A phenylalanine near the end of the target's chain marked the binding site, on a strand beside a helix bearing both hydrophobic and charged side chains. The target was a bacterial polymerase beta nucleotidyltransferase domain-containing protein, and the binder was a nanobody. All structures and outcomes here were computed rather than measured, with effects on binding inferred from models of each complex.

Target sequence: MNFGLTDMQLDEIIKIISQFDEIESALFFGSRAMNNHKEASDVDIALKGHRVSIDISNKVHSLLEETNLPFFFDVLNYNTLNNEELKYQIDRQGIQFYTNHN

Starting nanobody: QVQLVESGGGLVQAGGSLRLSCAASGIIFSPAYMAWYRQDPGKQRALVARIISESFIIYDDSVKGRFTISRDNAKNTVHLQMNSLKPEDTAVYYCNAFVAKEDEHYWGQGTQVTVSS

This is the structural model for those sequences.
Amino acid sequence: MNFGLTDMQLDEIIKIISQFDEIESALFFGSRAMNNHKEASDVDIALKGHRVSIDISNKVHSLLEETNLPFFFDVLNYNTLNNEELKYQIDRQGIQFYTNHN
Amino acid sequence: QVQLVESGGGLVQAGGSLRLSCAASGIIFSPAYMAWYRQDPGKQRALVARIISESFIIYDDSVKGRFTISRDNAKNTVHLQMNSLKPEDTAVYYCNAFVAKEDEHYWGQGTQVTVSS
């Protein structure tokens, strides 16, 4: 299952995330992570890392929106997220697609 | 320099099994995203299987349930276990490594898999 992304689309997202050393890992969440997405669904990304600031998440979002990818992106900083229901969703159902660790 | 060395291809009867192996060297400082692609005569390379993370493995629909990709990070190897092989699985199979920070794809030389009826 590729969560509605082609190889090239996934590679492009990964390349953007990988530009930021502050990001320790990234996960898909929301409808795509639960394998119930529809064609026009947002791509929901959670960023993890003790050094991930709002500036980092905003830059990631801007770079994703500058691509020709046919998606709307939602980029969240997990460490500063106040919504406990959303944290639970990410913790239980998030699918890791990037890590900067071995 | 990055090298990918494939092995395990060959001729096998339909219903048989093969195990492809790929040894990667020269990749430093970033985990590569490892995959197997195939190329049919007159066509472009197509994804067969790809490891994104332990919980995120992509298979082409035609091989789901028959092929299994795995990796051993300590040995820098990736494998493709190919079971219940069919004549339409006949192709050149390529190991691929994507290094995201470099925006680079590295390819092996390919290994021929031929499945006779």
């Amino acid at each position: 299952m590729n969560f509605g992304l082609t190889d090239m689309q996934l590679d492009e997202i990964i390349k953007i995330i990988s530009q930021f050393d502050e990001i320790e890992s990234a996960l898909f969440f929301g409808s795509r992570a639960m394998n119930n997405h529809k064609e026009a669904s947002d791509v929901d990304i959670a960023l993890k890392g003790h050094r991930v600031s709002i500036d980092i998440s905003n830059k990631v979002h801007s770079l994703l929106e500058e691509t020709n990818l046919p998606f709307f992106f939602d980029v969240l900083n997990y460490n500063t997220l106040n919504n406990e229901e959303l944290k639970y969703q990410i913790d239980r159902q998030g699918i890791q697609f990037y890590t900067n660790h071995n | 320099q990055v090298q990918l060395v494939e092995s395990g291809g060959g001729l096998v009867q339909a219903g048989g099994s093969l195990r492809l192996s790929c040894a990667a060297s020269g990749i430093i400082f970033s985990p590569a995203y490892m995959a197997w692609y195939r190329q049919d005569p007159g066509k472009q390379r197509a994804l067969v299987a790809r490891i994104i993370s332990e919980s995120f493995i992509i298979y082409d629909d035609s091989v789901k349930g028959r092929f299994t990709i795995s990796r051993d990070n300590a040995k820098n190897t990736v494998h493709l276990q190919m079971n219940s092989l069919k004549p339409e699985d006949t192709a050149v199979y390529y190991c691929n490594a994507f290094v995201a920070k470099e925006d680079e794809h590295y390819w092996g030389q390919g290994t021929q898999v031929t499945v006779s009826s």

Numbering ran sequentially along each chain, without an antibody scheme. In the starting model, Y33 of the binder's CDR1 lay against target I14 and hydrogen-bonded to the backbone of that phenylalanine, F97. In CDR2, R50 paired with target D11, S53 met target Q96, and I52 and F56 covered a largely hydrophobic patch. CDR3 faced the helix and the loop after it, with F98 and H105 at target D11, D103 at target K15 and K101 at target D21.

## Candidate 1: I52L, A100S, H105F

Combining I52L in CDR2 with A100S and H105F in CDR3 gave a candidate that scored far below the starting design. Binder I52 had rested against target L10 and F97, A100 had grazed the helix, and H105 had hydrogen-bonded to target D11. Phenylalanine cannot form that bond, a possible cost, but the model gave no reliable placement for the variant, and no single substitution could be blamed.

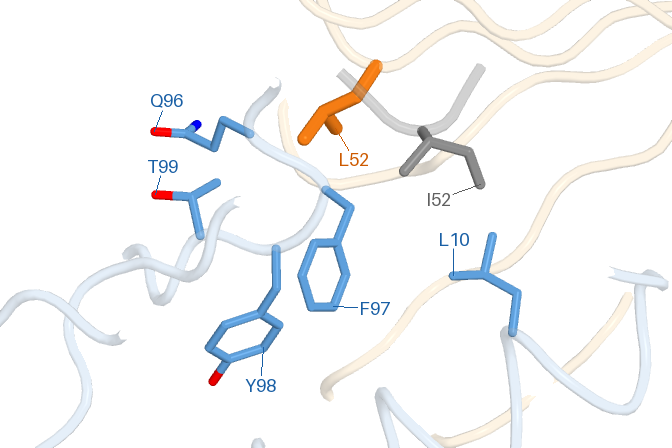
I52L beside target L10 and F97, with the old side chain in gray, the new one in orange and target residues in blue. These views use one predicted model apiece and draw its polar contacts as dashes; the text counts only contacts that most of the models share.

## Candidate 2: F56D

The single CDR2 substitution F56D was expected to reduce affinity sharply. The binder's ring had nestled among target M1, N2, F3, L10, F28, I95 and F97. With aspartate there, no dependable complex emerged. A short, charged side chain probably covered little of this oily surface and was costly to remove from water.

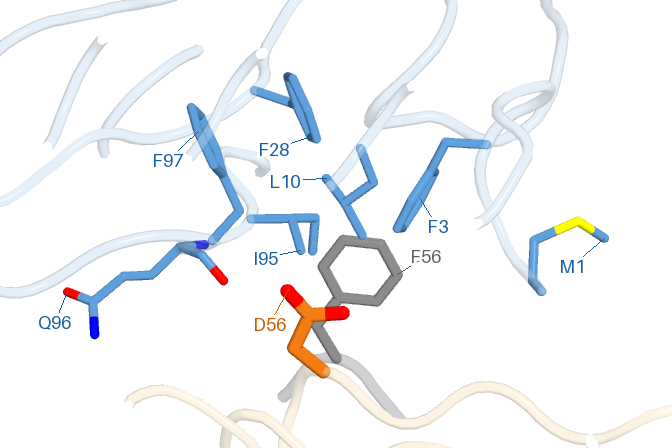
F56D laid onto the earlier pose, among target F3, L10, F28, I95 and F97.

## Candidate 3: F56E, I58T, K101Y

With F56E and I58T in CDR2 and K101Y in CDR3, the nanobody came out far behind in the prediction. Its position on the target was uncertain. Glutamate again brought charge to the hydrophobic patch, while tyrosine could not keep the salt bridge from binder K101 to target D21. Either could have hurt, as could the change at I58, although that residue had only brushed target M1 and L10.

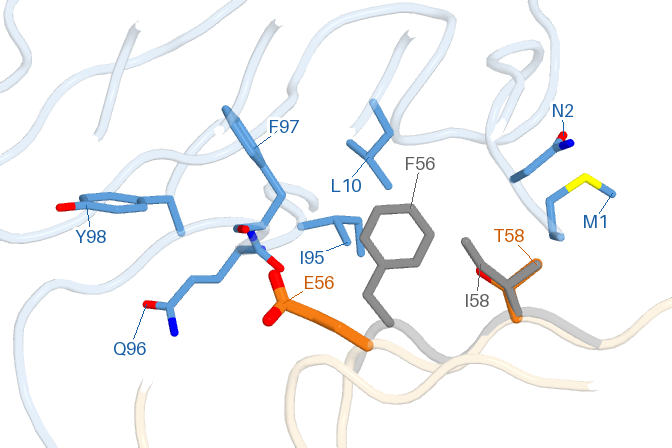
F56E and I58T overlaid on the earlier pose, near target M1, L10, I95 and F97.

## Candidate 4: F56M

On its own, F56M scored below the starting design. Methionine still lay against target F3, F28 and I95, but gave up the ring's contacts with M1, N2, L10 and F97. The setback was smaller than with aspartate, suggesting that hydrophobic character met part of this position's needs and that a broad, flat ring supplied more.

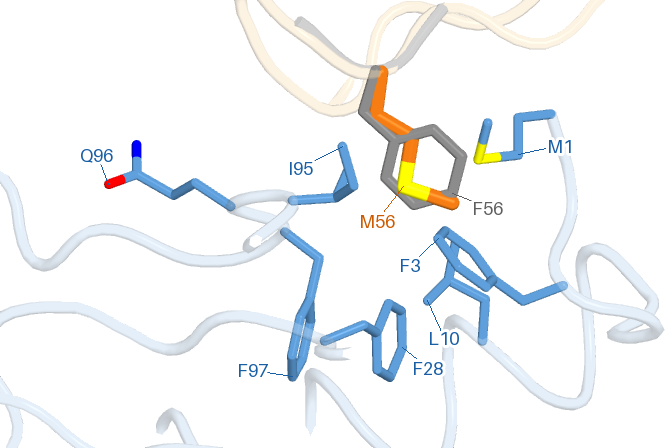
F56M surrounded by target M1, F3, L10, F28, I95 and F97.

## Candidate 5: F98Q

In CDR3, F98Q was expected to reduce affinity greatly. Binder F98 had leaned on target D11 in the helix. Although glutamine can hydrogen-bond to aspartate, the variant could not be placed with confidence. The ring may have provided a firm surface or supported the shape of CDR3, since its modest contact did not explain so large a loss.

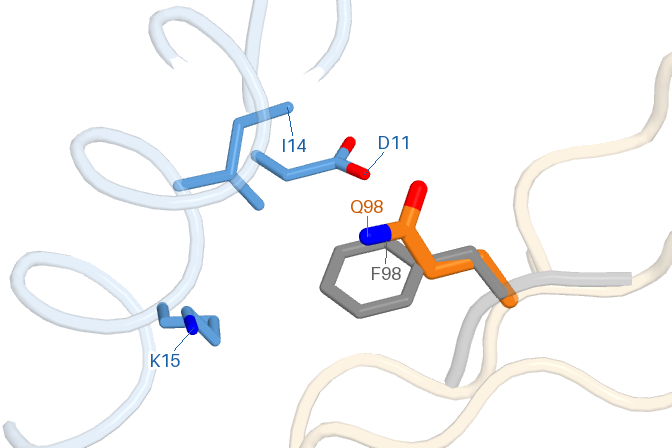
F98Q laid onto the earlier pose, facing target D11, I14 and K15.

## Candidate 6: Y33F, R50A, S55N

This candidate joined Y33F in CDR1 to R50A and S55N in CDR2, and it fell far behind in the prediction. It lacked both the tyrosine hydroxyl suited to bonding with the backbone of target F97 and the charge that had paired with target D11. Binder S55 had only skimmed target I95 and Q96. Lost polar contacts were a plausible cause, though there was no trustworthy structure to check.

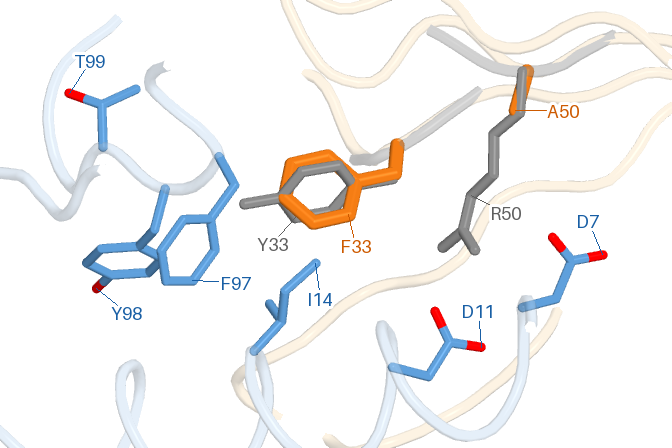
Y33F and R50A superimposed on the earlier pose, with target D7, D11, I14 and F97.

## Candidate 7: R50V, I52L, F98Y

Together, R50V, I52L and F98Y scored far below the starting design. Valine removed the salt bridge to target D11, leucine altered the shape presented to target L10 and F97, and tyrosine added a hydroxyl to the binder ring beside D11. The model settled on no clear arrangement, and these effects could not be separated.

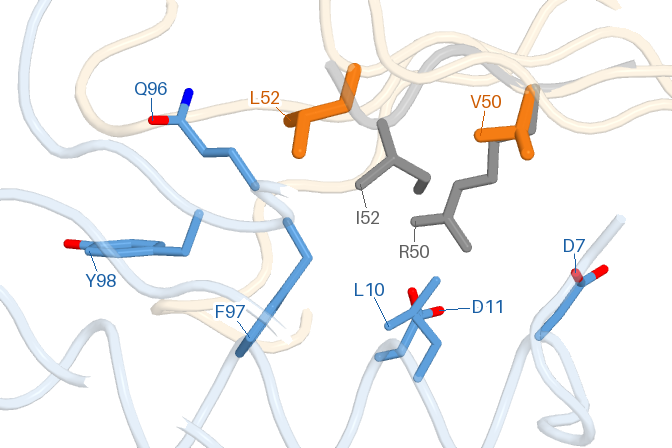
I52L and R50V laid onto the earlier pose, near target D7, L10, D11 and F97.

## Candidate 8: S55A, F56P, F98I

A large reduction in affinity was expected from S55A, F56P and F98I. The binder gave up its aromatic rings at both the hydrophobic patch and target D11, and its placement became unreliable. Proline might also have distorted CDR2. The result agreed with the earlier single substitutions at binder positions 56 and 98, without showing which mattered more here.

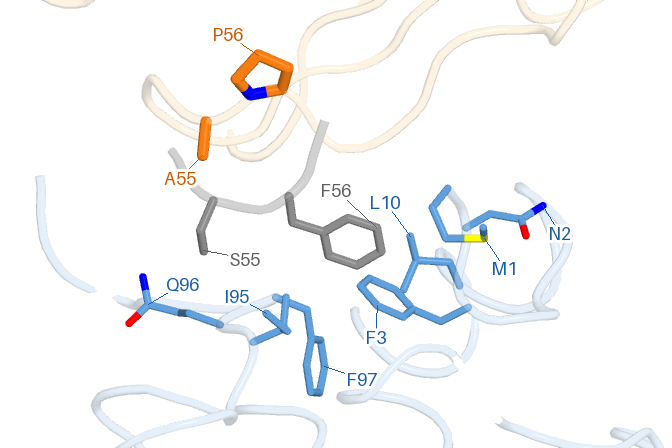
F56P and S55A overlaid on the earlier pose, beside target F3, I95, Q96 and F97.

## Candidate 9: Y33M, A100Q, D103W

Y33M in CDR1, with A100Q and D103W in CDR3, left the candidate far behind in the prediction. Methionine could not replace the hydrogen bond to the backbone of target F97, nor tryptophan the salt bridge to target K15. The larger CDR3 side chains may also have crowded the helix, but the modelled complex was too uncertain to tell.

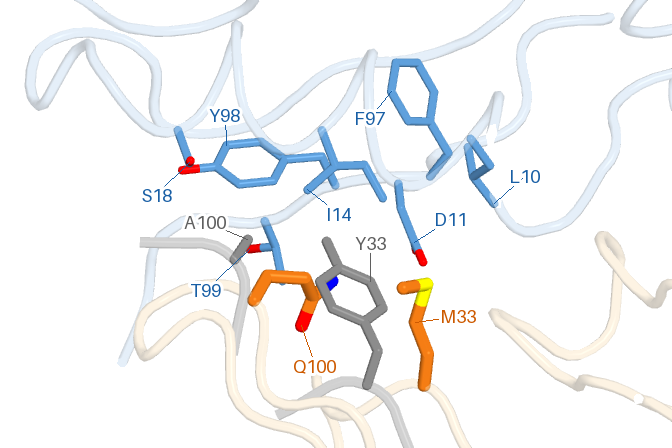
Y33M and A100Q with target D11, I14, S18 and F97.

## Candidate 10: Y33N, R50H, S53E

The set Y33N, R50H and S53E scored far below the starting nanobody, which remained the best design so far. No convincing binding geometry emerged. Asparagine offered less surface for target I14, and the shorter, mostly neutral histidine was probably a poor partner for target D11. Glutamate added length and charge where binder S53 had bonded to the backbone of target Q96.

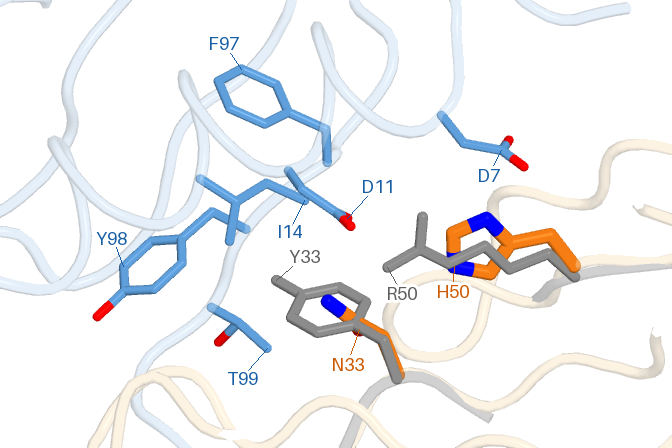
Y33N and R50H laid onto the earlier pose, near target D7, D11, I14 and F97.

## Candidate 11: S30R, I52V, A100G

With one substitution in each CDR, S30R, I52V and A100G, this candidate came out ahead in the prediction. Binder S30 had made no lasting contact, whereas arginine just reached target N102. Valine kept the contacts with target L10 and F97, and glycine lightly touched target Q19 as well as I14, K15 and S18.

Elsewhere, binder F98 gained a contact with target I14. The smaller side chains may have let the nanobody settle closer, although no substitution was tested alone. All three were carried forward.

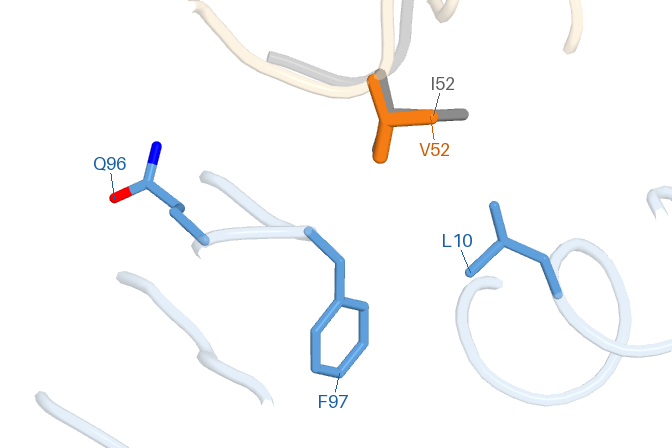
I52V next to target L10, Q96 and F97.

## Candidate 12: R50K, V52P, S53I

Against the new best design so far, the CDR2 substitutions R50K, V52P and S53I were expected to reduce affinity markedly. Binder R50 had by now formed salt bridges with both target D7 and D11; lysine kept the bridge to D11 but merely rested against D7. Proline scarcely reached target L10 and F97. Isoleucine lay against target Q96 and F97 but lost serine's hydrogen bond to the Q96 backbone. Closer contact between binder R30 and target N102 evidently did not compensate.

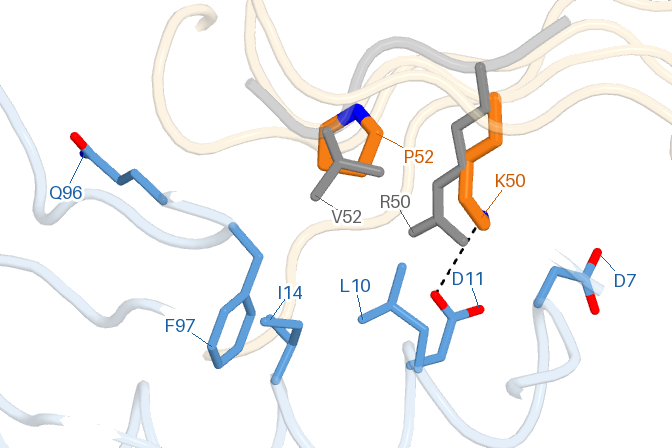
R50K and V52P facing target D7, L10, D11 and F97.

## Candidate 13: S53L

S53L alone scored far below the best design so far. Leucine spread along target Q96, F97, Y98 and T99, yet the hydrogen bond to the Q96 backbone disappeared, and binder F56 lost touch with target F28. As with isoleucine, wider contact seemed a poor exchange for a small side chain that could bond to the strand.

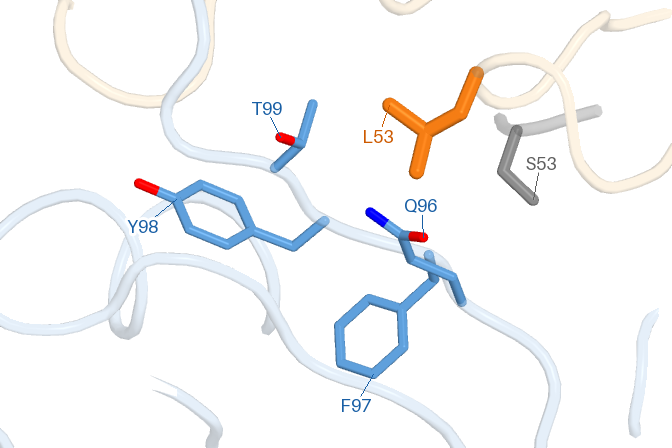
S53L alongside target Q96, F97, Y98 and T99.

## Candidate 14: I58V

Trimming a CDR2 side chain by one carbon, I58V was expected to enhance affinity. Isoleucine had most recently rested on target N2, whereas valine met target M1, arguably a better hydrophobic match. Binder R30 also gained a hydrogen bond to target N102, suggesting a small adjustment across the interface. Binder F56 lost target F28 here too, so that loss alone was unlikely to explain the S53L result. I58V was carried forward.

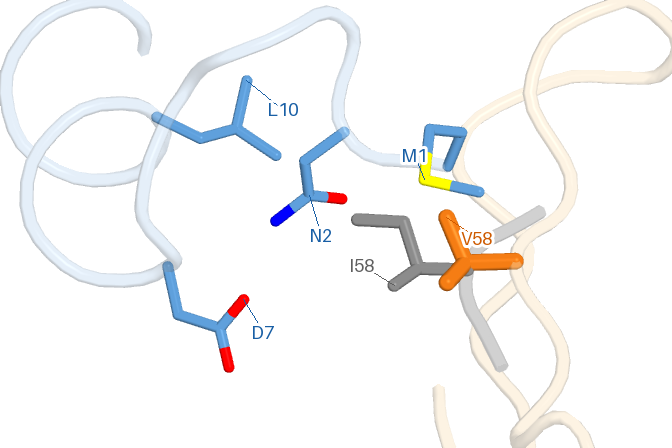
I58V near target M1, N2, D7 and L10.

## Candidate 15: R30K

The CDR1 substitution R30K came out behind in the prediction. Arginine had both lain against target N102 and hydrogen-bonded to it, while lysine made only a bond through its own backbone. Since both are positive, the difference probably lay in arginine's reach and its flat, hydrogen-bonding tip.

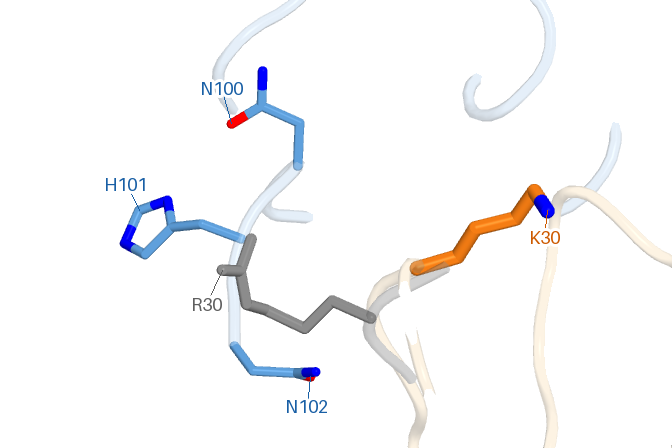
R30K beside target N100, H101 and N102.

## Candidate 16: V52F, F56R, I57M

Changing CDR2 through V52F, F56R and I57M gave a candidate that scored far below the best design so far. The new ring at binder position 52 reached target F3 and L10 in addition to F97, but arginine at 56 kept only F3, and methionine lost the faint contact of I57 with target M1.

The nanobody also shifted, breaking the hydrogen bonds from its R30 to target N102 and its S53 to target Q96, and lifting its A32 off target I14. A ring at 52 apparently could not stand in for one at 56 in this combination.

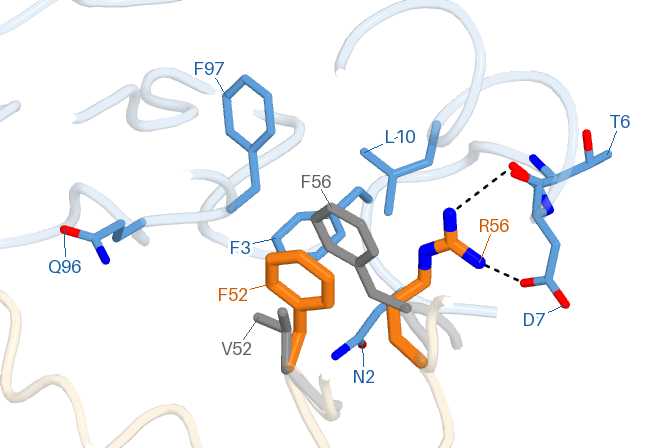
F56R and V52F near target F3, L10 and F97, with the old binder laid onto the new pose.

## Candidate 17: S53F, S55D, F56Y

S53F, S55D and F56Y, all in CDR2, were expected to reduce affinity steeply. In the best design so far, binder S53 and S55 both hydrogen-bonded to the backbone of target Q96. A bulky ring and a carboxylate probably disrupted that arrangement, while tyrosine brought a hydroxyl to the hydrophobic patch. The variant had no reliable placement, and the effect of F56Y alone remained unknown.

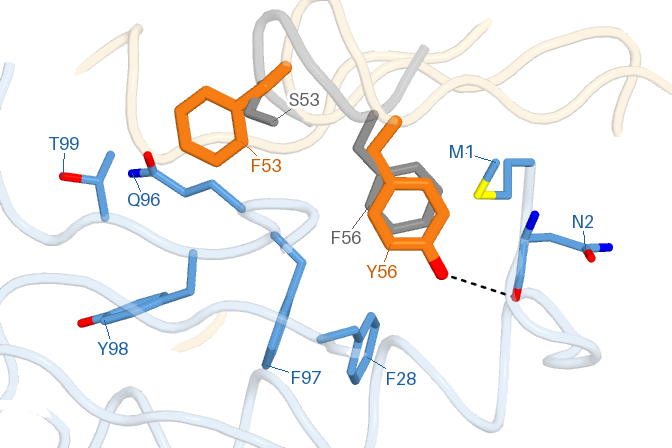
F56Y and S53F with target M1, N2, F28, Q96 and F97.

## The resulting design and the target's preferences

The best design overall was candidate 14, which carried S30R, I52V, I58V and A100G. It scored far above the starting nanobody, and its interface was predicted with confidence.

Final nanobody: QVQLVESGGGLVQAGGSLRLSCAASGIIFRPAYMAWYRQDPGKQRALVARIVSESFIVYDDSVKGRFTISRDNAKNTVHLQMNSLKPEDTAVYYCNAFVGKEDEHYWGQGTQVTVSS

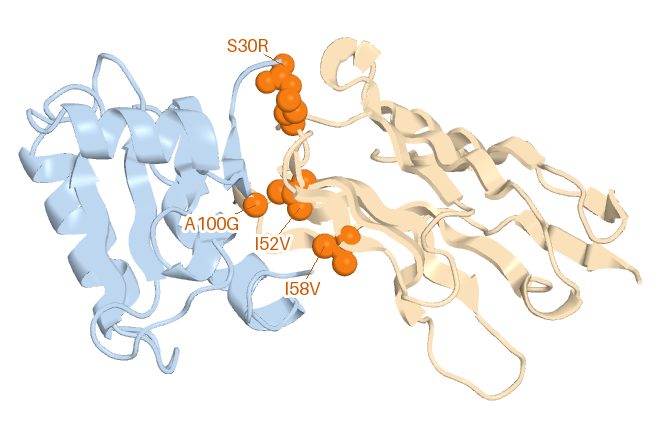
The whole final complex, with the target in pale blue, the binder in pale orange and the side chains that differ from the start as orange spheres.

The predictions favored a phenylalanine at binder position 56, over target F3, L10, I95 and F97, and another at 98, against target D11 and I14. They also favored a small hydrogen-bonding serine at 53, for the backbone of target Q96, and arginine over lysine at 30, for target N102. Single substitutions supported each of these preferences.

Polar binder residues completed the final interface: R50 paired with target D7, Y33 and H105 bonded to target D11, S55 bonded to the backbone of target Q96, and K101 and D103 formed salt bridges with target D21 and K15, respectively. These were changed only in combinations, so their individual importance was less certain.

The modelled gains came with modest trimming around these contacts: valine at binder position 58, and valine at 52 with glycine at 100 in the company of R30. The predictions argued against placing charge on the hydrophobic patch, giving up either phenylalanine, adding hydrophobic bulk at 53, or stripping away the partners of the target's charged residues.